# An antibody Fv against an actinomycete carrier domain

The target, a carrier domain-containing protein from Actinomycetes: MTAEQTSEVAPVSAESVEAALLGFLGERVSTDITPDQDLFGSGLVSSMFAMQLVVHLEETYDIAIIGPELKLDNFRTVQSMTALVLRLRQAAGPVSGA

The starting antibody Fv: VH: QVQLQQSGAELVRPGTSVKISCKASGYISPNAPIGWVKQRPGHGLEWIGDIQRASGKTNYNEKFKGKATLTADTSSSTAYMQLSSLTSEDSAVYFCATLRGLLWYWGQGTTLTVSS VL: DIQMTQSSSSFSVSLGDRTTITCKASEDTEFFIAWFQQKPGNAPRLLISGTSFLHTGVPSRFSGSGSGKDYTLSITSLQTEDVATYYCQQLAGEVFTFGGGTKLEIK

Here is the predicted structure of the unmutated complex.
Amino acid sequence: MTAEQTSEVAPVSAESVEAALLGFLGERVSTDITPDQDLFGSGLVSSMFAMQLVVHLEETYDIAIIGPELKLDNFRTVQSMTALVLRLRQAAGPVSGA
Amino acid sequence: QVQLQQSGAELVRPGTSVKISCKASGYISPNAPIGWVKQRPGHGLEWIGDIQRASGKTNYNEKFKGKATLTADTSSSTAYMQLSSLTSEDSAVYFCATLRGLLWYWGQGTTLTVSS
Amino acid sequence: DIQMTQSSSSFSVSLGDRTTITCKASEDTEFFIAWFQQKPGNAPRLLISGTSFLHTGVPSRFSGSGSGKDYTLSITSLQTEDVATYYCQQLAGEVFTFGGGTKLEIK
């Protein structure tokens, strides 16, 4: 009997992305975060930390955040990052061998 | 880890075309751009344009529209730049580069010499 | 296309001194600026991304700052290996244009 290695990635949904981002940020920020909270205005996330968010999202969801998508407002809230990921996943389509 | 390997130097006559290749080793997302940069001797870096391998989407610097044509082979992790109607102004080193996580990875460069 | 301007084409600076290199964008780039070092015969070397994020292996005497349209690269305690040409690049537009470059020389 061979163990089947699934190559199917679970559908990316608003709920799954939001939950993952709240978890990611929770490991790095010592307070609770809500999906609509302004991360920059509250001081919880610096613009330098936004660079780490770009890296994290690109690697986690196999997307490219470049050019016009590279705007700080896209990273201001967990909700805006979730919308960014969903938009870019639809545009990218499935990645073969990923 | 990520390495970009470019095709070798080219010596060509004016009025011809040339095609330079850039092959990725290591993982690069098909959605990450493969960009191209021109540097003439004694001159600065000029961004030519980029292509996203999966979609074939291209973005060209206006200066290079009609001069450069970017393509990619989705099955081989290879991007191409064709330069047409070559003149001595096209003699330069051409780099490919890719962006991942705001980090640039550069090819070694391909020297193009256009000589009559 | 966003234009990037480096107003100084060259500087002569003494060993051990501090210098700054400036770069101005035609549009707000929201911190998405990279800085490169290039020596003759080599591909550019990434120094800084995101205005101030120092790339692995780059000495801490390099730093970056700026916002909006105006950005700087600073080099403290200048060393001989810092003789090179320095380029800024914006990553905010559809095409990723470079500044014209600033050549740093030791006097």
């Amino acid at each position: 009997m061979t163990a089947e290695q699934t190559s199917e990635v679970a559908p990316v949904s608003a709920e799954s992305v939001e939950a993952a981002l709240l978890g990611f940020l929770g490991e790095r920020v010592s307070t609770d975060i809500t999906p609509d909270q302004d991360l920059f205005g509250s001081g919880l996330v610096s613009s330098m930390f936004a660079m780490q968010l770009v890296v994290h999202l690109e690697e986690t969801y196999d997307i490219a955040i470049i050019g016009p998508e590279l705007k700080l407002d896209n990273f201001r809230t967990v909700q805006s990052m979730t919308a960014l990921v969903l938009r870019l996943r639809q545009a990218a389509g499935p990645v073969s061998g990923a | 880890q990520v390495q970009l390997q470019q095709s070798g130097a080219e010596l060509v006559r004016p009025g011809t075309s040339v095609k330079i290749s850039c092959k990725a080793s290591g993982y690069i997302s098909p959605n990450a751009p493969i960009g191209w940069v021109k540097q003439r001797p004694g001159h600065g870096l000029e961004w030519i344009g980029d292509i996203q391998r999966a979609s074939g989407k291209t973005n060209y610097n206006e200066k290079f529209k009609g001069k450069a044509t970017l393509t990619a082979d989705t099955s081989s992790s290879t991007a191409y730049m064709q330069l047409s109607s070559l003149t001595s102004e096209d003699s330069a080193v051409y780099f490919c580069a890719t962006l991942r996580g705001l980090l640039w990875y550069w090819g070694q460069g391909t020297t193009l010499t256009v000589s009559s | 296309d966003i234009q990037m301007t480096q107003s100084s084409s060259s500087f002569s600076v003494s060993l051990g001194d501090r210098t700054t290199i400036t770069c101005k964008a035609s549009e707000d780039t929201e911190f998405f600026i990279a800085w490169f070092q290039q020596k003759p015969g080599n591909a550019p070397r990434l120094l800084i991304s995101g205005t101030s994020f120092l790339h692995t292996g780059v000495p801490s005497r390099f730093s970056g700052s700026g916002s909006g349209k105006d950005y700087t690269l600073s080099i403290t305690s200048l060393q001989t290996e810092d003789v090179a040409t320095y380029y800024c690049q914006q990553l905010a537009g559809e095409v990723f244009t470079f500044g014209g470059g600033t050549k740093l020389e030791i006097k």

The site combines helical residues, including Met48, Met51, Glu58 and Leu72, with a loop from Asp62 to Lys71. Antibody residues are marked HC (heavy chain) or LC (light chain) and numbered sequentially along each chain; unmarked residues are the target's. Every structure and outcome here is computed, and none comes from an experiment.

## The Ile66 loop and the edges of the site

What happens with asparagine in place of HC Pro33 and proline in place of LC Ala92?

The candidate ranks far higher than the start and becomes the running best. HC Asn33 rests against Ile66 as the proline did, and LC Pro92, like the alanine, only grazes the loop. The pose shifts, bringing HC Leu99 onto Ile66 and giving HC Asn31 an extra hydrogen bond to Asp62, while HC Tyr27 loses its own. The benefit may lie in this reseating, but neither replacement can be credited alone.

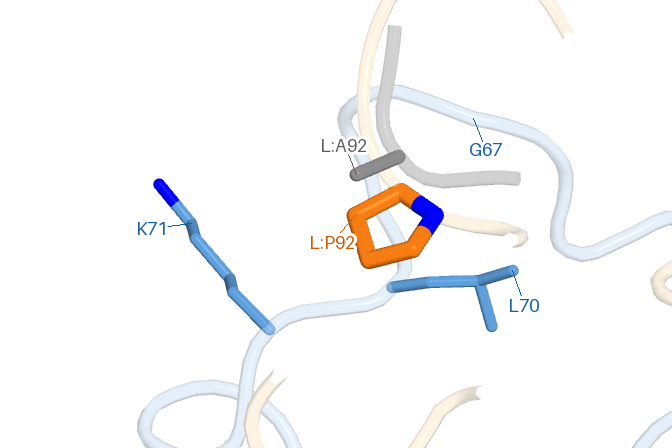
Proline in place of LC Ala92 near Gly67, Leu70 and Lys71, with the old side chain gray, the new one orange and target residues blue. The close-ups each come from a single predicted structure, whose polar contacts are dashed; the text follows the consensus of the predictions, so the two can differ.

What about threonine in place of HC Ser29, valine in place of HC Asn33 and glutamine in place of LC Glu30?

These are predicted to impair binding. All three keep their predecessors' contacts, with Asp62, Ile66 and Leu72 respectively. Elsewhere, HC Arg100 lets go of Ile63 and Ala64, but other contacts form, so the cause is unclear.

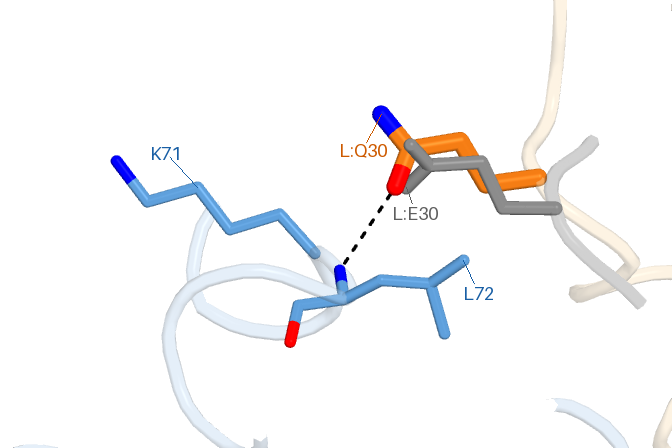
Glutamine in place of LC Glu30, beside Lys71 and Leu72.

How does alanine in place of HC Pro30 fare, with leucine in place of LC Phe31?

The calculation disfavors the pair. HC position 30 has no steady contact either way, and LC Leu31 adds Met51 to the phenylalanine's Ser47 and Met48. However, HC Asn31 loses a hydrogen bond to Asp62 and HC Leu99 leaves Ile66, which may outweigh the gains.

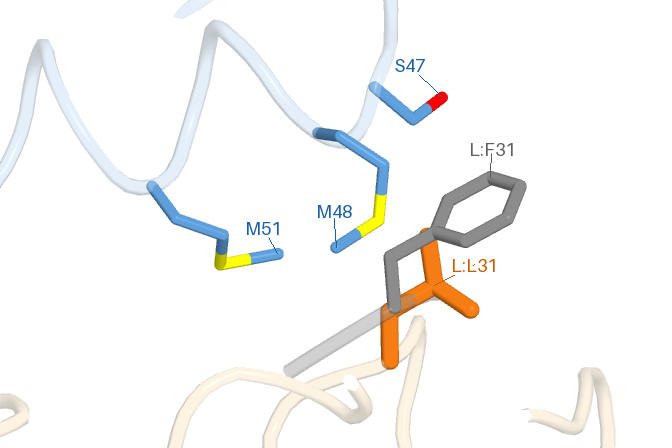
Leucine in place of LC Phe31, with Ser47, Met48 and Met51.

What follows from lysine in place of HC Asn31, tryptophan in place of LC Leu91 and leucine in place of LC Phe96?

This candidate ranks far lower. The lysine touches Asp62 but, despite its complementary charge, makes neither of the asparagine's hydrogen bonds. In a shifted pose, the tryptophan lies on Ile66 and Gly67 instead of Met51, and LC Leu96 loses the ring's contact with Ile66. A looser hold on the loop is a plausible cause.

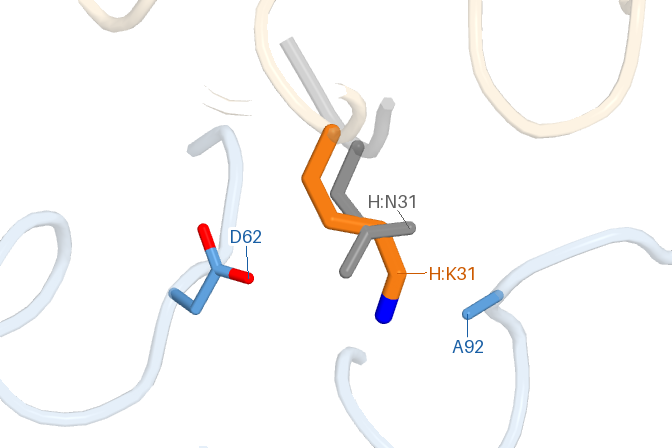
Lysine in place of HC Asn31, near Asp62 and Ala92.

## The helical face

What comes of isoleucine in place of HC Leu99 and tyrosine in place of LC Ser52?

The ranking is essentially unchanged, and the running best stays. The isoleucine still covers Ile66. The tyrosine reaches much farther than serine, hydrogen bonding to Ser47 and lying against Met48 and Met51. Yet the pose moves and HC Asn31 loses a hydrogen bond to Asp62, so gains and losses may cancel.

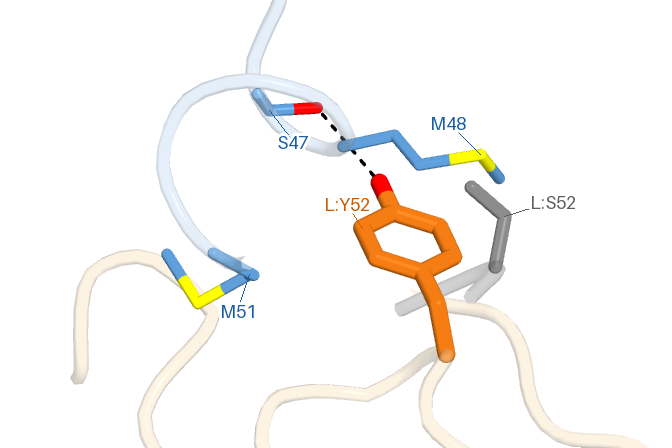
Tyrosine in place of LC Ser52, with Ser47, Met48 and Met51.

How does the design respond to arginine in place of HC Pro30, leucine in place of HC Gly101 and glutamate in place of LC Phe32?

It is strongly disfavored, and the complex cannot be modelled reliably. Previously, HC Pro30 made no steady contact, HC Gly101 bonded to Glu58 through its backbone, and LC Phe32 sat among Ala50, Met51, Leu70, Lys71, Leu72 and Phe75. Burying a carboxylate in that largely nonpolar patch would be costly, though this remains an inference.

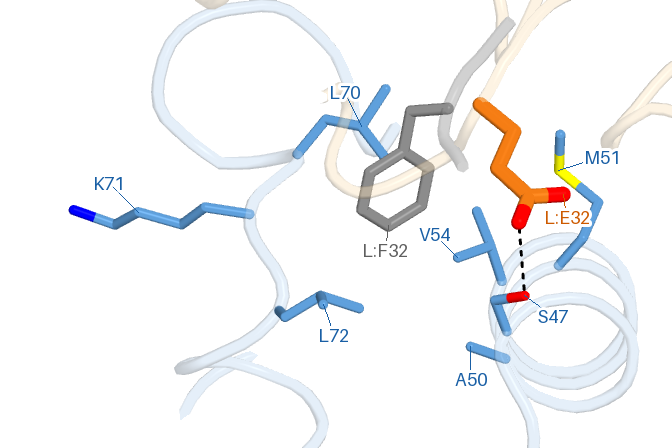
Glutamate in place of LC Phe32, with Met51, Leu70, Leu72 and neighboring residues.

What about leucine in place of HC Arg100 and arginine in place of HC Gly101?

The pair is predicted to improve binding and is carried forward. The leucine gives up the old arginine's salt bridge with Asp62 and its hydrogen bonds to the backbone of Glu58 and Ile63. HC Arg101 keeps the glycine's backbone bond to Glu58 and lays its side chain along Val55, Glu58 and Glu59, an acidic stretch that should suit a positive charge. As the pose shifts, HC Leu102 settles onto Val54 and Leu70, and HC Tyr27 regains the bond to Asp62 while HC Asn31 loses one.

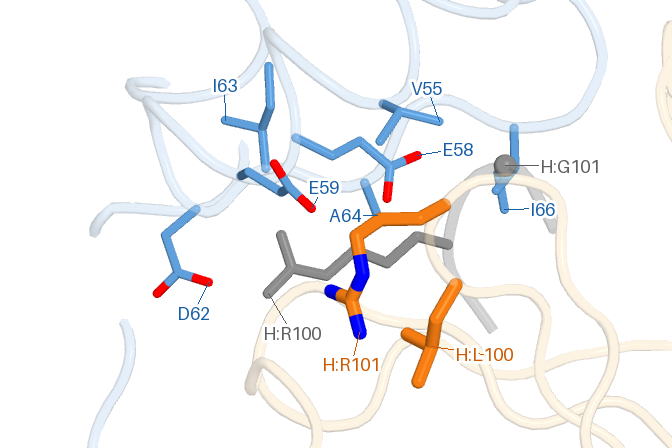
Leucine in place of HC Arg100 and arginine in place of HC Gly101, near Val55, Glu58, Glu59 and Asp62.

## The methionine patch and its neighbors

What is the effect of methionine in place of both HC Tyr27 and LC Phe31, with leucine in place of LC Glu30?

The candidate falls far lower in rank. HC Met27 cannot reproduce the tyrosine's hydrogen bond to Asp62, and LC Leu30 touches Leu72 without bonding to its backbone. LC Met31 keeps Met48 and picks up Ser47, but leaves Met51 and Leu72. Both the lost bonds and the lost ring could contribute.

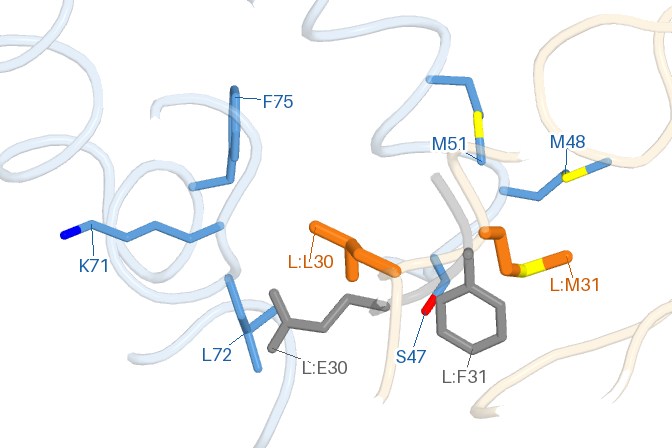
Methionine in place of LC Phe31 and leucine in place of LC Glu30, near Met48, Met51 and Leu72.

How do tyrosine in place of LC Phe31 and glycine in place of LC Phe96 fare?

They are predicted to impair binding greatly. The tyrosine stays on Leu72 but trades both methionines for Ser47. Glycine has no side chain to cover Ile66 and Gly67, and the backbone hydrogen bond between LC Leu91 and Gly67 also disappears, suggesting that the ring at LC position 96 helps seat the loop.

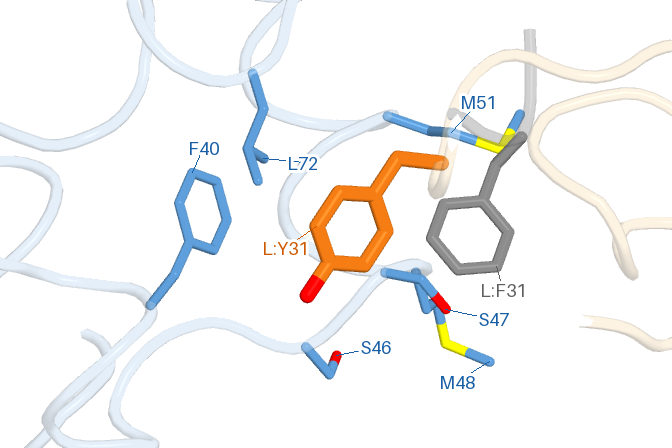
Tyrosine in place of LC Phe31, with Ser47, Met48, Met51 and Leu72.

What happens with threonine in place of HC Leu99, methionine in place of LC Phe31 and serine in place of LC Gly50?

The calculation strongly disfavors them. The shorter, more polar threonine scarcely reaches Ile66, and the methionine abandons the ring's three partners to brush Ser47. The serine gains contact with Met51, but LC Phe32 loses it, and the backbone bond to Gly67 goes too. Thinner nonpolar packing probably contributes.

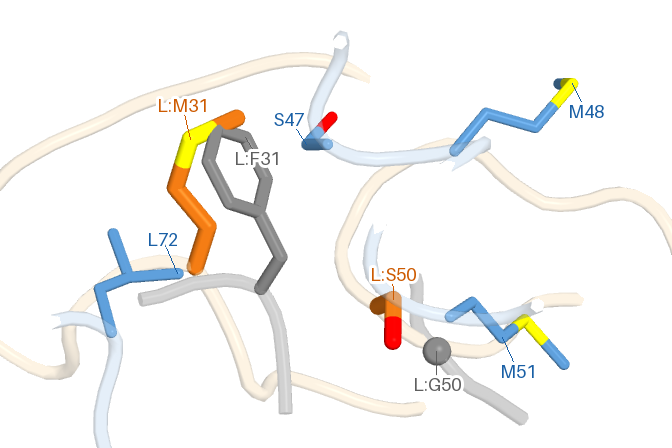
Methionine in place of LC Phe31 and serine in place of LC Gly50, near Ser47, Met48 and Met51.

And tyrosine in place of LC Phe31, with alanine in place of LC Thr51?

This ranks about level with the running best, which is retained. The tyrosine keeps only Met48, and the alanine loses a marginal contact with that same residue. Tyrosine therefore seems tolerable here, which points to the glycine at LC position 96 as the likelier cause of the earlier drop.

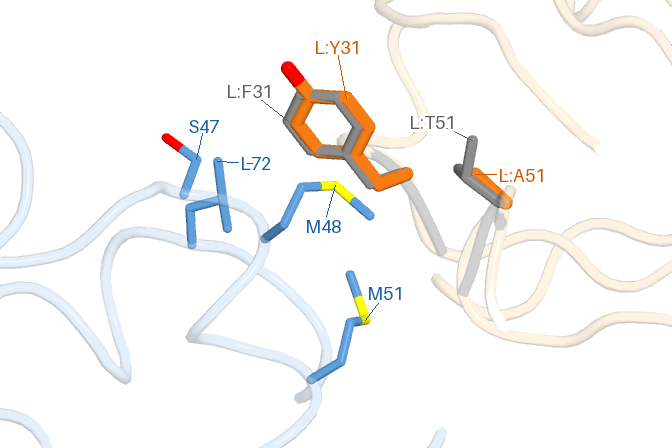
Tyrosine in place of LC Phe31 and alanine in place of LC Thr51, near Met48 and Met51.

## Around Asp62 and Leu70

What results from aspartate in place of HC Ser29, arginine in place of HC Asn33 and isoleucine in place of LC Pro92?

Binding is predicted to be much impaired. The aspartate exchanges a hydrogen bond to Asp62 for a nearby like charge, which should repel. The arginine still touches Ile66. The isoleucine presses on Leu70 and Lys71 where proline only skimmed the loop, and may crowd its neighbors, since HC Leu102 and LC Leu91 both lose Leu70.

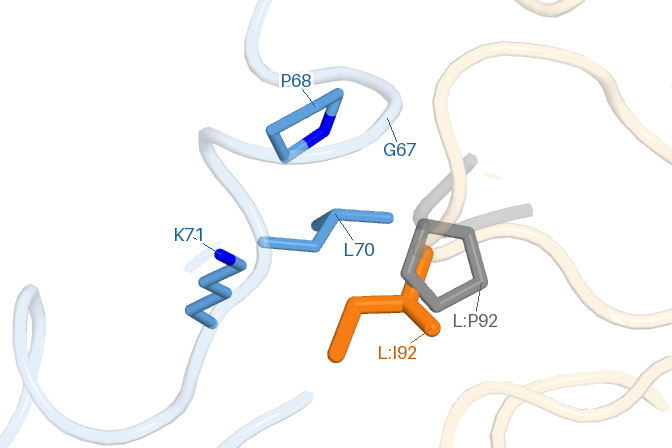
Isoleucine in place of LC Pro92, with Gly67, Pro68, Leu70 and Lys71.

What about asparagine in place of HC Ser29, tyrosine in place of LC Phe32 and aspartate in place of LC Gly93?

The trio ranks lower. The asparagine bonds to the backbone of Ile63 instead of to Asp62, and the aspartate, like the glycine, hardly meets the target. The tyrosine swaps Lys71 for Leu72 and adds a hydrogen bond to the Leu70 backbone. These contacts offer no clear reason for the decline.

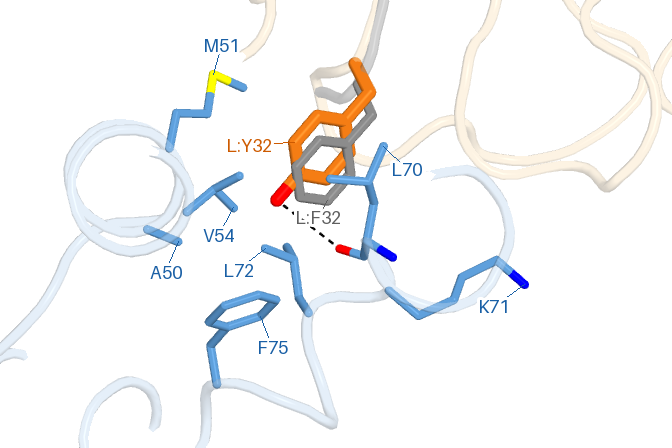
Tyrosine in place of LC Phe32, with Met51, Leu70, Lys71 and Leu72.

How does the design fare with proline in place of HC Ser29, isoleucine in place of LC Thr29 and tyrosine in place of LC Phe31?

The calculation favors this candidate, making it the running best. The proline gives up the hydrogen bond to Asp62 but nestles against Asp62 and Ile63, and may stiffen its own loop. The tyrosine holds both methionines while releasing Leu72, and LC position 29 has no steady contact before or after. Their separate contributions are unknown.

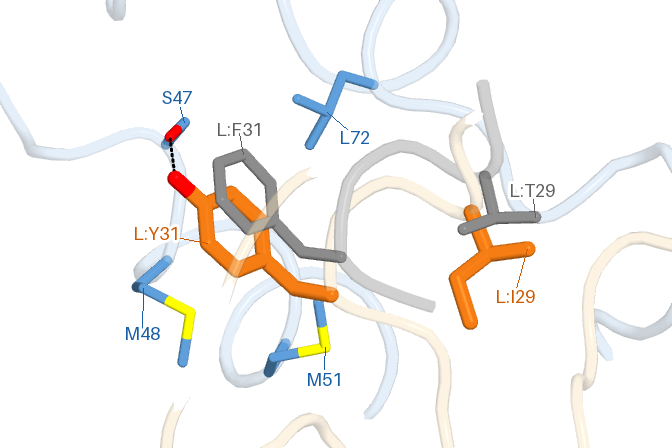
Tyrosine in place of LC Phe31 and isoleucine in place of LC Thr29, with Met48, Met51 and Leu72.

What comes of leucine in place of HC Asn31, valine in place of LC Ser52 and tyrosine in place of LC Leu91?

They are predicted to impair binding. The leucine keeps Ala92 but loses Ile63 and Ala64, including a hydrogen bond to the Ala64 backbone that its side chain cannot make. The valine gains contact with Met48, and the tyrosine preserves the contacts with Gly67 and Leu70. The loss of the polar anchor is a reasonable suspect.

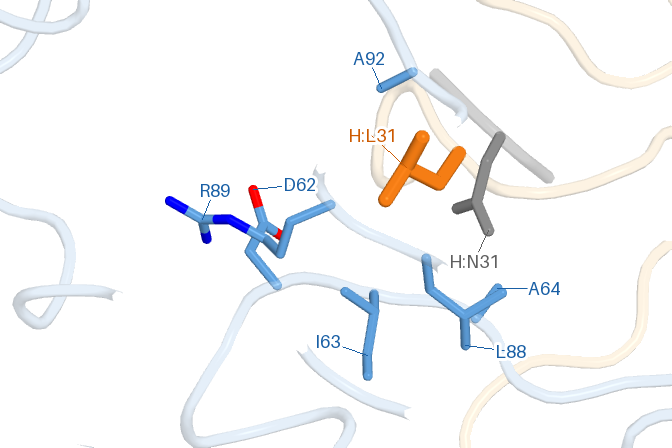
Leucine in place of HC Asn31, near Ile63, Ala64 and Ala92.

## What the target asks of a binder

The best design overall carries HC Pro29, Asn33, Leu100 and Arg101 with LC Ile29, Tyr31 and Pro92. It ranks far higher than the start, and its interface is predicted with confidence.

Its sequence: VH: QVQLQQSGAELVRPGTSVKISCKASGYIPPNANIGWVKQRPGHGLEWIGDIQRASGKTNYNEKFKGKATLTADTSSSTAYMQLSSLTSEDSAVYFCATLLRLLWYWGQGTTLTVSS VL: DIQMTQSSSSFSVSLGDRTTITCKASEDIEYFIAWFQQKPGNAPRLLISGTSFLHTGVPSRFSGSGSGKDYTLSITSLQTEDVATYYCQQLPGEVFTFGGGTKLEIK

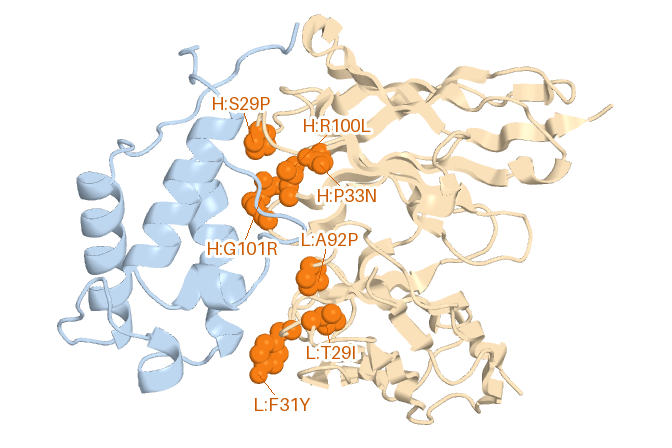
The final complex, with the target pale blue, the binder pale orange and side chains that differ from the start as orange spheres.

Since replacements always came in groups, advice on single positions is inferred. The predictions favor a nonpolar center: LC Phe32 and HC Leu102 on Met51 and Leu70, an aromatic ring at LC position 31 by Met48, and LC Phe96 with leucine or isoleucine at HC position 99 over Ile66.

Around it, they favor HC Arg101 along Glu58 and Glu59, HC Pro29 against Asp62 and Ile63, and hydrogen bonds from HC Tyr27 to Asp62, HC Asn31 to Ala64, LC Glu30 to Leu72 and the LC Leu91 backbone to Gly67.

They disfavor designs that put an acid beside Asp62 or in the patch around LC position 32, remove the ring at LC position 31 or 96, or give up the hydrogen-bonding side chains at the rim.